Mutating a minibinder against a PTS transporter subunit IIB

The target was the PTS system mannose/fructose/N-acetylgalactosamine-transporter subunit IIB from Bacillales.

Target sequence: MKIVLTRVDGRLIHGQVAVAWTRTTGAEHIMVIHDQSAKDEMQKMLLELATPSGVSLSILTVKEGVEKLKSGALTGKYMLLFKNPHDIITLLDQGVELTEVNIGGMYHEDGKEKIDNALFVGEDDRKVLKELSSRGVHLYYQVAPMNAKEDLAKKLGF

Starting minibinder sequence: NLLEYLISAFPELVEIIRDFIEDKLQALGDDEDEEEIEREARNFARKVKRFIKEMIKLAKKIARSQ

Co-folded model of the target and the binder:
Amino acid sequence: MKIVLTRVDGRLIHGQVAVAWTRTTGAEHIMVIHDQSAKDEMQKMLLELATPSGVSLSILTVKEGVEKLKSGALTGKYMLLFKNPHDIITLLDQGVELTEVNIGGMYHEDGKEKIDNALFVGEDDRKVLKELSSRGVHLYYQVAPMNAKEDLAKKLGF
Amino acid sequence: NLLEYLISAFPELVEIIRDFIEDKLQALGDDEDEEEIEREARNFARKVKRFIKEMIKLAKKIARSQ
């Protein structure tokens, strides 16, 4: 198993961004790790519809994601998708090794500060992102593959 | 609530359909295999039909709770 992308995107799988990332990375599998989506049949169907042709989709709870990633049974190239960075902390706490995370889209909600067009952060987000960085995870902001990578720690000042 | 959830799902579906169509138009412009594109379109249409059936089931639940 090879993790070719670990991405946070509040829209999970959407539009030409999903097509571009799977083509650029060569991902054969998309693994969505999000408790609510894993238990929501309509959301799962929307995610299936949004998944590029020729790419498999798994939609897992955080617990199921940890189990699969630690199983040693996965083969091929994987793109991991999270709706928010908080769940990545849980993966790290459970012994999943991740060294790099693409922050691809964290969207507006009341109380969040706009840092960039697809990067809105609240205080809880800042704490989690700083914690990820302090654990040695390289965080970068990049919406689509053609965009430049921007170091997130520099963008947020930590 | 269930009504807000149902209402929000439809715009997402429309966006997904638009994106699929745009992707397949690009593939045709790039001379990709037309037979594969047709198979993908049929598979996509079946998934959309299934999603609409689930939306109808949800709408029926809302109507019965009134």

All structures and changes in binding described here were predicted by computation, and none was confirmed by measurement.

Round 1 introduced F51T and E54Y, and in the prediction this variant looked like a better binder than the starting design. The binder's Phe51 had rested against target Met42, Met45, Leu46 and Leu49, and the smaller Thr51 kept only Met45 and Leu49. Binder Tyr54 spread across target Glu41, Met42 and Met45, where Glu54 had reached only Met45, and binder Ala9 gained contact with Met42. An aromatic ring plausibly covered the methionines better than a charged side chain, although neither mutation was tested alone. This design became the baseline.

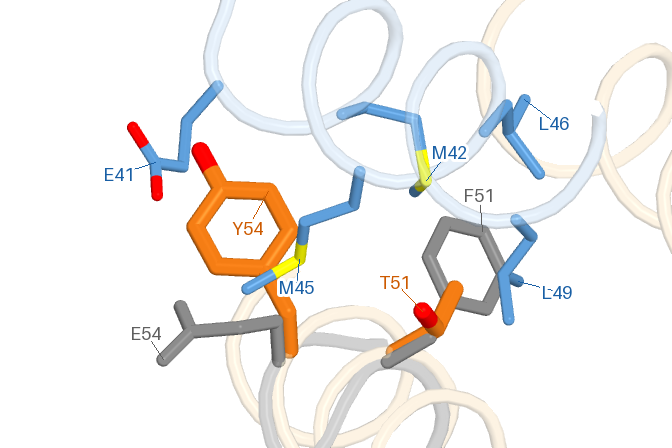
F51T and E54Y beside target Glu41, Met42, Met45, Leu46 and Leu49, with old side chains in gray, new ones in orange and target residues in blue. Throughout, dashed lines are the polar contacts of just the one model drawn; the text counts only contacts that most of the models share.

Round 2 added A9S, F10I and D23I, which raised predicted binding over the baseline. Binder Asp23 had only grazed target Gln16 and Val19, whereas Ile23 settled against both and against Gly15. Binder Ser9 kept the contact with target Met42, and position 10 had no lasting contact before or after. Placing a nonpolar side chain beside the valine seemed the likeliest explanation, though it was not isolated. All three mutations were carried forward.

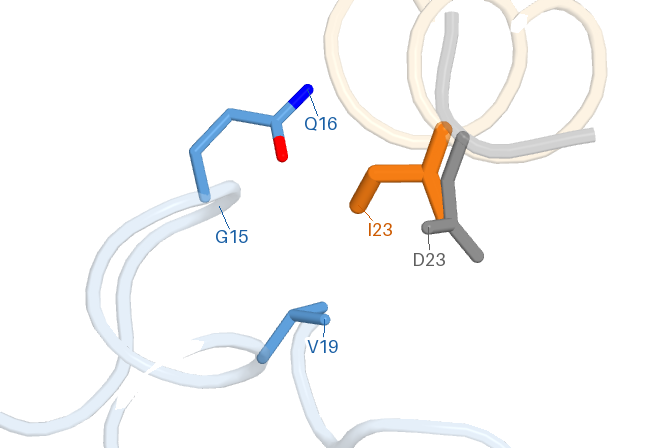
D23I beside target Gly15, Gln16 and Val19.

Carrying E12M, E40P and R50L in round 3, the binder formed a far weaker modelled interaction than the baseline. Its Met12 lay against target Leu46 as Glu12 had, and position 50 still only brushed target Met45. Binder Pro40 largely let go of target Ser53, and binder Ile23 lost target Gly15. These modest changes hardly explained so large a drop, but proline lacks a backbone NH and may have disturbed the second helix. The mutations were discarded.

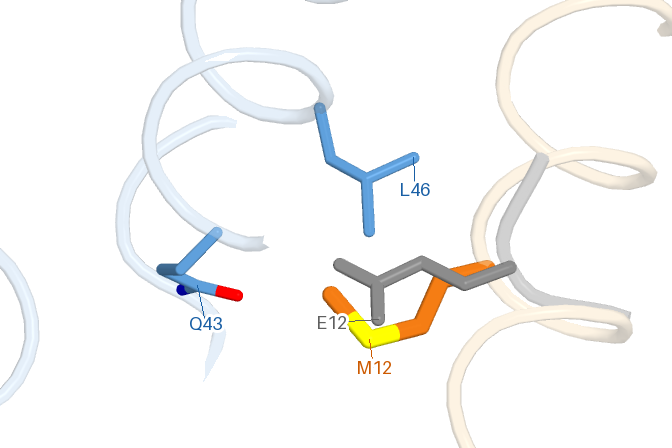
E12M beside target Gln43 and Leu46.

For P11E, V14A and A27E in round 4, the model expected binding to rise. Binder Ala27 had made no lasting contact, but Glu27 formed a salt bridge with target Arg23. Binder Asp19 also gained a hydrogen bond to the backbone of target Gly15, while binder Ile23 lost its contact with that glycine. Positions 11 and 14 stayed off the target, so the new charge pair was the most direct explanation, though indirect effects remained possible. All three mutations joined the baseline.

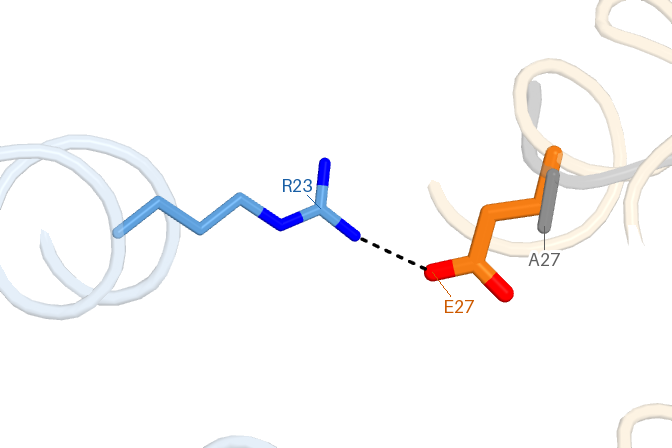
A27E beside target Arg23.

In round 5, the predicted result for K24H, T51V and Y54F was a loss in binding. Binder Phe54 covered the same three target residues as tyrosine, while Val51 leaned on target Met45 where Thr51 had met Leu49. Target Ser53 lost its contacts with binder positions 24 and 40, and binder Glu12 gained a hydrogen bond to target Gln43. The shifted packing or the two missing hydroxyls could have been responsible. The baseline was kept.

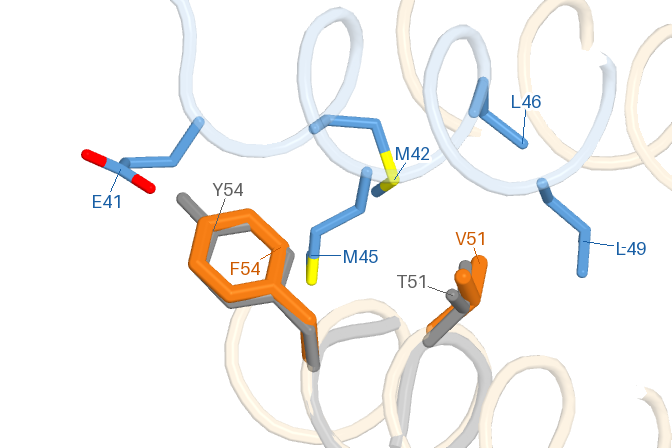
Y54F and T51V beside target Glu41, Met42, Met45, Leu46 and Leu49.

Round 6 tried E22I and L58M, and the modelled variant looked like neither a better nor a worse binder than the baseline. Binder position 22 skimmed target Gln16 with either side chain. Binder Met58 made fuller contact with target Met42 than leucine had, but the hydrogen bond from binder Asp19 to target Gly15 disappeared. The two effects may have cancelled or simply been small, and neither mutation was adopted.

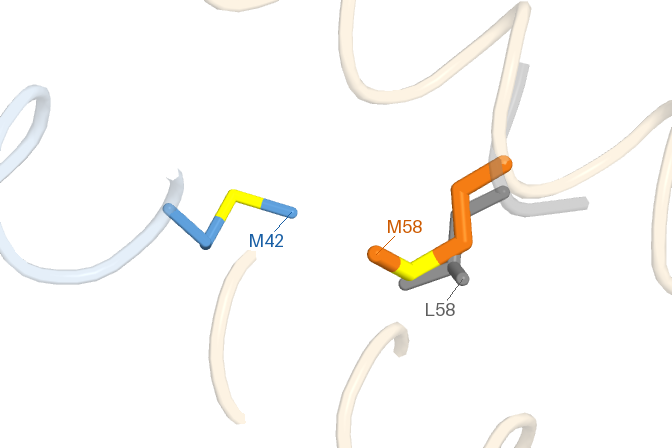
L58M beside target Met42.

Round 7 combined N1S, E22I and N43H, which kept predicted binding steady. Binder positions 1 and 43 had no lasting target contact in either form, and Ile22 again only skimmed target Gln16. Binder Asp19 once more lost its hydrogen bond, with no evident net cost. The baseline stayed as it was.

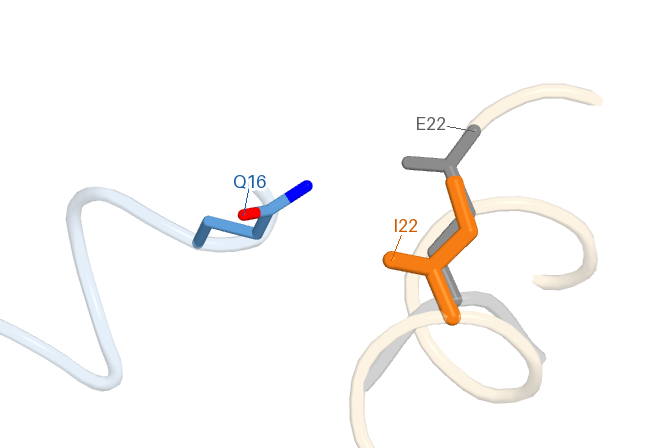
E22I beside target Gln16.

With E22I and E34P in round 8, the binder's computed interaction about matched that of the baseline. Its position 34 remained off the target, and its Ile23 regained target Gly15 as Asp19 lost the hydrogen bond there. That loss accompanied every E22I variant, suggesting a link. Proline may have been tolerated at 34 because it lay near the start of the second helix, where a backbone NH is less needed. Neither mutation was retained.

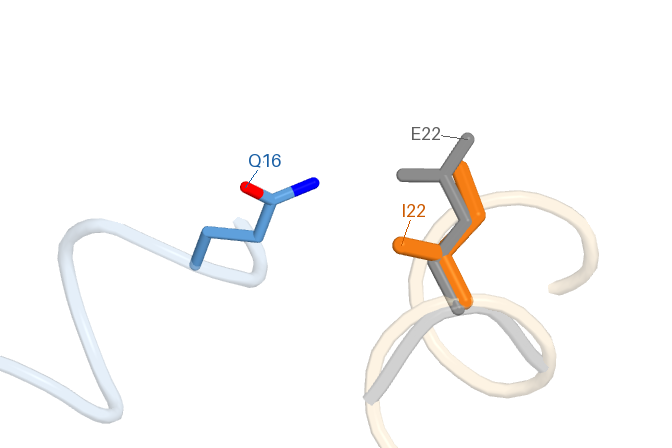
E22I shown with target Gln16.

For Y5W, I16Y and V48I in round 9, binding was expected to fall sharply. Binder Trp5 kept target Met42 but lost the hydrogen bond that Tyr5 had made to target Asp40. Binder Tyr16 still touched target Leu46, Leu49 and Ala50, yet binder Ile48 scarcely reached Leu49 and binder Thr51 lost it. A bulky ring at 16 may have crowded this nonpolar patch, compounding the missing hydrogen bond. The variant was set aside.

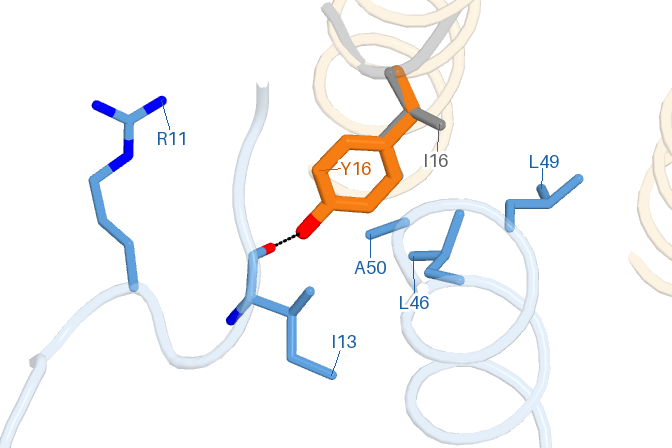
I16Y beside target Arg11, Ile13, Leu46, Leu49 and Ala50.

The computed call for E12I, Q26L and Y54L in round 10 was a loss in binding. Binder Ile12 preserved the contact with target Leu46, while Leu26 gave up a faint one with target Gln16. Binder Leu54 reached target Glu41 and Met42 but no longer Met45, and binder Thr51 came away from target Leu49. Thinner coverage of that target helix was a reasonable explanation. The baseline remained.

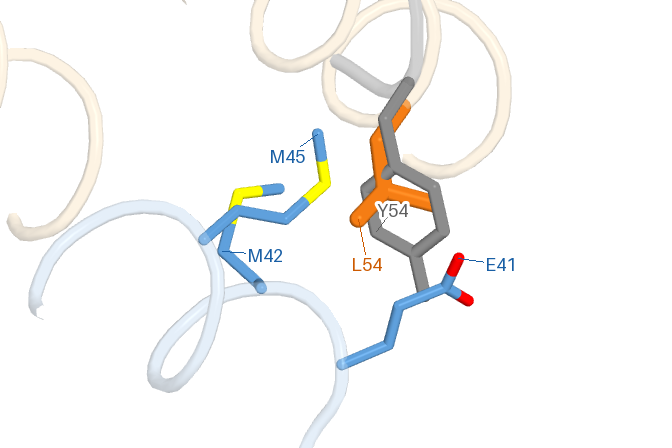
Y54L beside target Glu41, Met42 and Met45.

Round 11 tested E15W and Y54M, a variant that looked like a worse binder than the baseline in the prediction. Binder Glu15 had formed a salt bridge with target Arg11, and Trp15 found no lasting contact to replace it. Binder Met54 retained all three of the tyrosine's partners. The broken charge pair was thus the clearest suspect, though losing the ring at 54 may also have mattered. Both mutations were dropped.

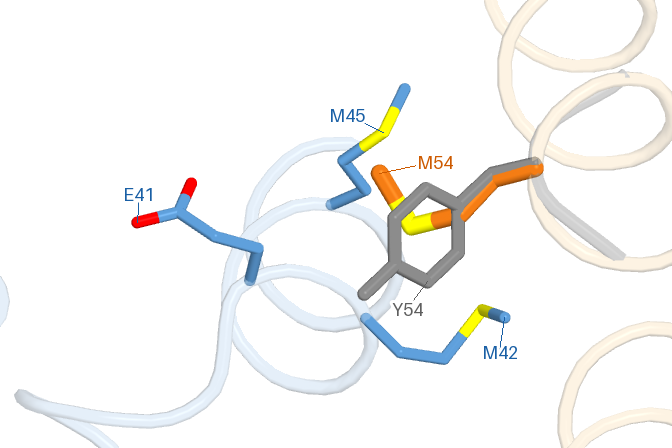
Y54M beside target Glu41, Met42 and Met45.

In round 12, Y5L, F44M and Y54E greatly lowered predicted binding. Binder Leu5 lost both the hydrogen bond to target Asp40 and the contact with Met42, and binder Glu54 held only target Met45. Binder Met44 stayed on target Leu49, but binder Val48 slipped off it. Stripping two tyrosines from around target Met42 probably contributed, as might placing a negative charge near target Glu41. The baseline was unchanged.

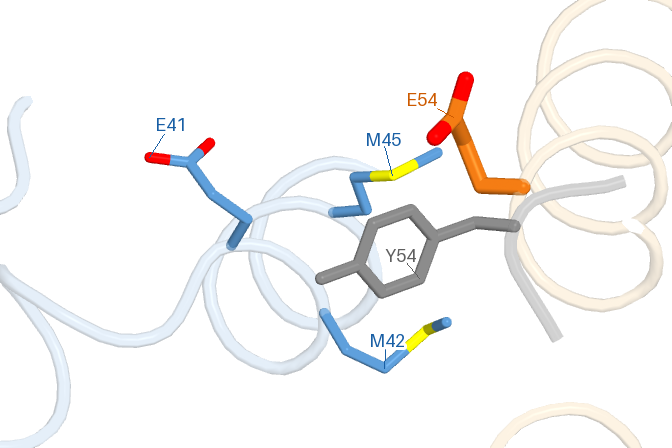
Y54E beside target Glu41, Met42 and Met45.

Carrying E22F, K24Q and V48M in round 13, the binder made a weaker predicted interaction than the baseline. Its Phe22 still only grazed target Gln16, and its Gln24 lost a light touch on target Ser53. Binder Met48 hardly met target Leu49, where valine had sat snugly, suggesting that the longer chain fitted less well. A new salt bridge from binder Arg50 to target Glu48 did not compensate, and nothing was carried forward.

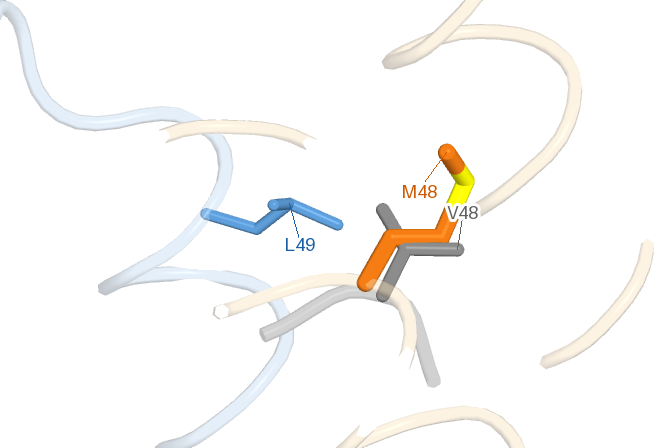
V48M beside target Leu49.

For F44Y and M55F in round 14, the model expected binding to fall. Binder Tyr44 still lay on target Leu49, and binder Phe55 on target Met42. Elsewhere, binder Ile23 picked up target Gly15 and binder Glu40 lost target Ser53. The contacts did not clearly explain the decline, and the baseline stood.

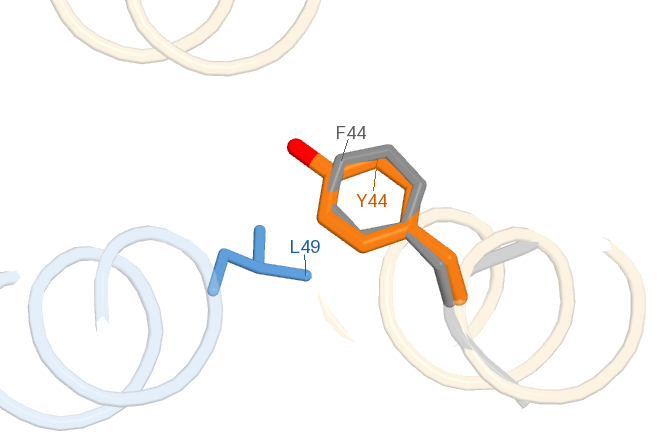
F44Y beside target Leu49.

In round 15, the binding prediction for E27A, K47D and Y54K was a loss. Binder Ala27 gave up the salt bridge to target Arg23, while Asp47 gave up the one to target Glu48 and most of the contact with Leu49. Binder Lys54 reached only target Met45. Among other shifts, binder Ile23 traded target Val19 for Gly15, and binder Arg18 came close to the similarly charged target Arg11. Poorer charge matching and packing probably both contributed, and the mutations were rejected.

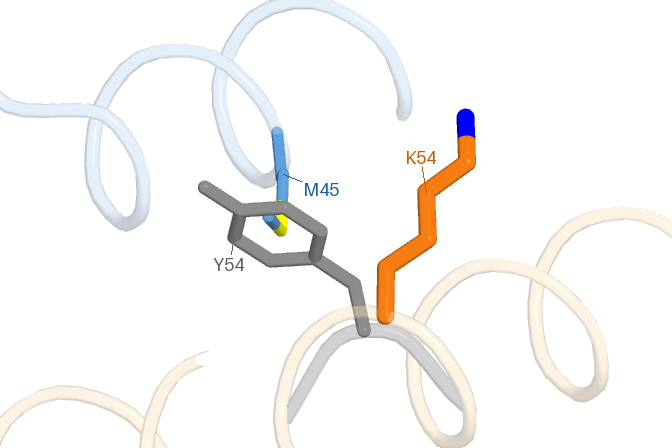
Y54K beside target Met45, with the old binder laid onto the new pose.

Round 16 brought I23M, E27Q and V48F, and the modelled variant looked like a worse binder than the baseline. Binder Met23 kept target Gln16 and Val19, but neutral Gln27 only brushed target Arg23 and could not form the salt bridge. Binder Phe48, like isoleucine and methionine before it, made little contact with target Leu49. Either loss could have accounted for the result. The baseline was retained.

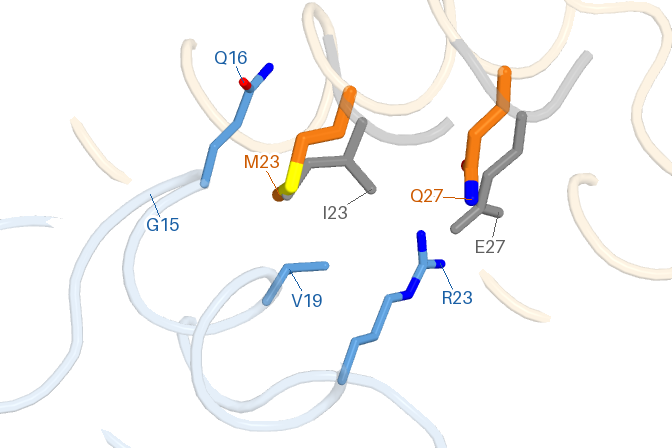
I23M and E27Q beside target Gly15, Gln16, Val19 and Arg23.

In round 17, I16F, K47Y and L58M lowered computed binding by a wide margin. Binder Phe16 kept target Leu46 and Ala50 but exchanged Leu49 for His14, and binder Val48 also lost Leu49. Binder Tyr47 stayed on that leucine without the salt bridge to target Glu48. Binder Arg50 took over the bridge and binder Met58 settled on target Met42, but these gains were not enough. As in round 9, a ring at 16 may have disrupted the packing around the leucine. The variant was discarded.

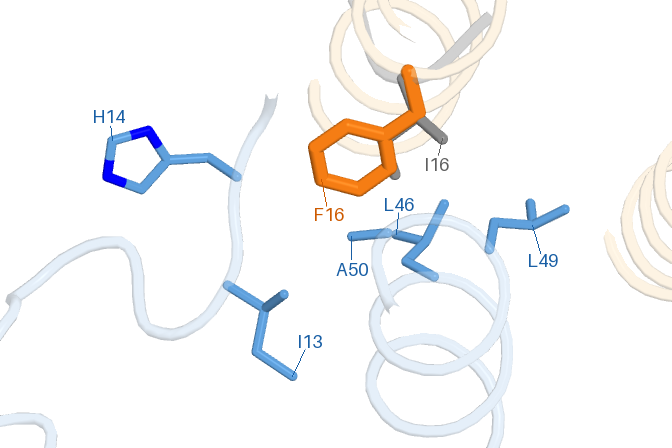
I16F beside target Ile13, His14, Leu46, Leu49 and Ala50.

With I23L, F44A and K47S in round 18, the predicted interaction was far weaker than the baseline's. The binder could not be placed reliably on the target, so its new contacts were unknown. In the baseline, binder Ile23 had met target Gln16 and Val19, binder Phe44 and Lys47 had both covered target Leu49, and the lysine had paired with target Glu48. Shortening those last two side chains plausibly removed important support. None of the mutations was kept.

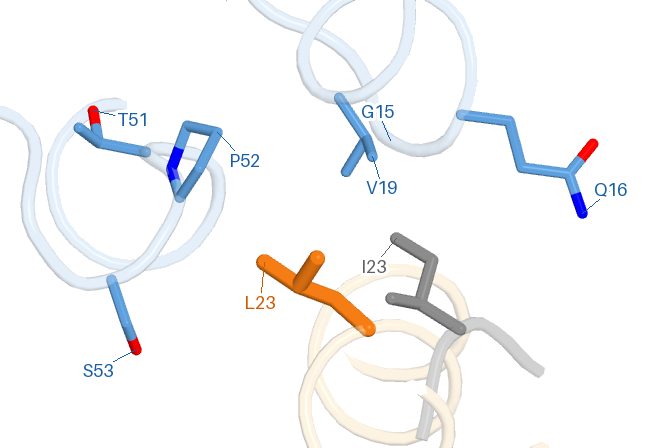
I23L with target Gly15, Gln16, Val19, Thr51, Pro52 and Ser53.

For I23F, E27Q and Y54E in round 19, binding was expected to fall. Binder Phe23 held target Gln16 and Val19, but Gln27 lost target Arg23 and Glu54 retained only target Met45. Binder Leu58 took up target Glu41 and Met42, and binder Glu12 bonded to target Gln43, while binder Glu40 and Lys47 lost target Ser53 and Leu49, respectively. The missing salt bridge and tyrosine probably outweighed the gains, and the baseline stayed.

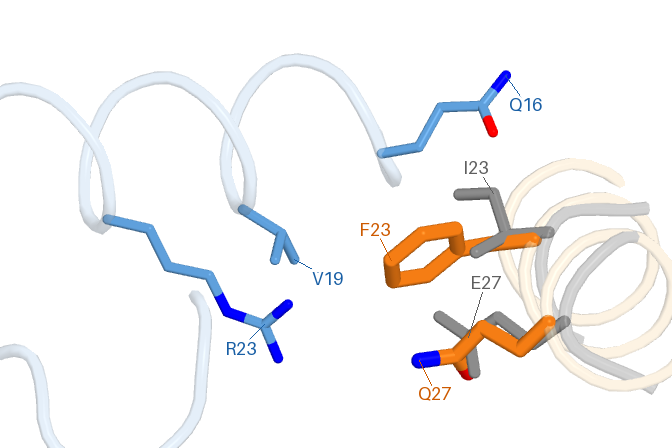
I23F and E27Q beside target Gln16, Val19 and Arg23, with the old binder laid onto the new pose.

The best design overall was the baseline from round 4, carrying A9S, F10I, P11E, V14A, D23I, A27E, F51T and E54Y. It was predicted to bind far better than the starting design, with a confidently modelled interface.

Final sequence: NLLEYLISSIEELAEIIRDFIEIKLQELGDDEDEEEIEREARNFARKVKRTIKYMIKLAKKIARSQ

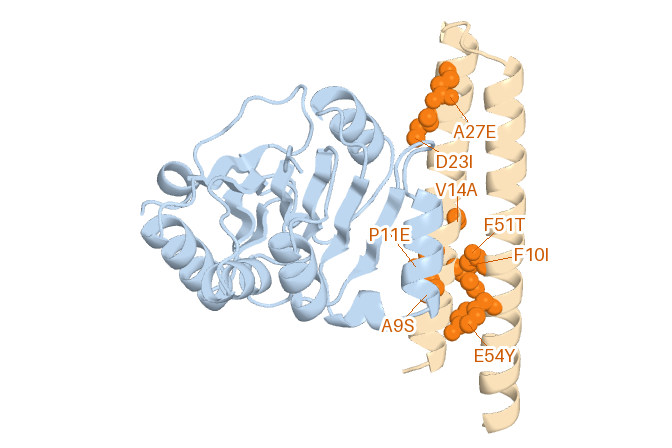
The whole final complex, with the target in pale blue, the binder in pale orange and side chains that differ from the start as orange spheres.

The predictions favored close coverage of the target's nonpolar patch of Met42, Met45, Leu46, Leu49 and Ala50, although mutations always came in groups and each single-position preference was an inference. On the binder, Ile16 and Leu13 covered target Leu46, while Ile16, Phe44, Lys47, Val48 and Thr51 surrounded target Leu49, with compact branched side chains preferred at 16 and 48. Binder Tyr5, Ser9, Tyr54 and Met55 enclosed target Met42. Tyrosine suited position 5, where it bonded to target Asp40, and position 54, where it spanned target Glu41 and both methionines. A nonpolar Ile23 on the binder suited target Gln16 and Val19.

Around this packing, the predictions favored matched charges: binder Glu15 with target Arg11, binder Glu27 with target Arg23, and binder Lys47 with target Glu48. They disfavored binders that broke those pairs, replaced either tyrosine, put a ring at 16, enlarged Val48, shortened Phe44 and Lys47 together, or placed proline at 40. Nonpolar side chains at binder positions 22 and 26 gained no firm contact and brought no predicted benefit in the combinations tried.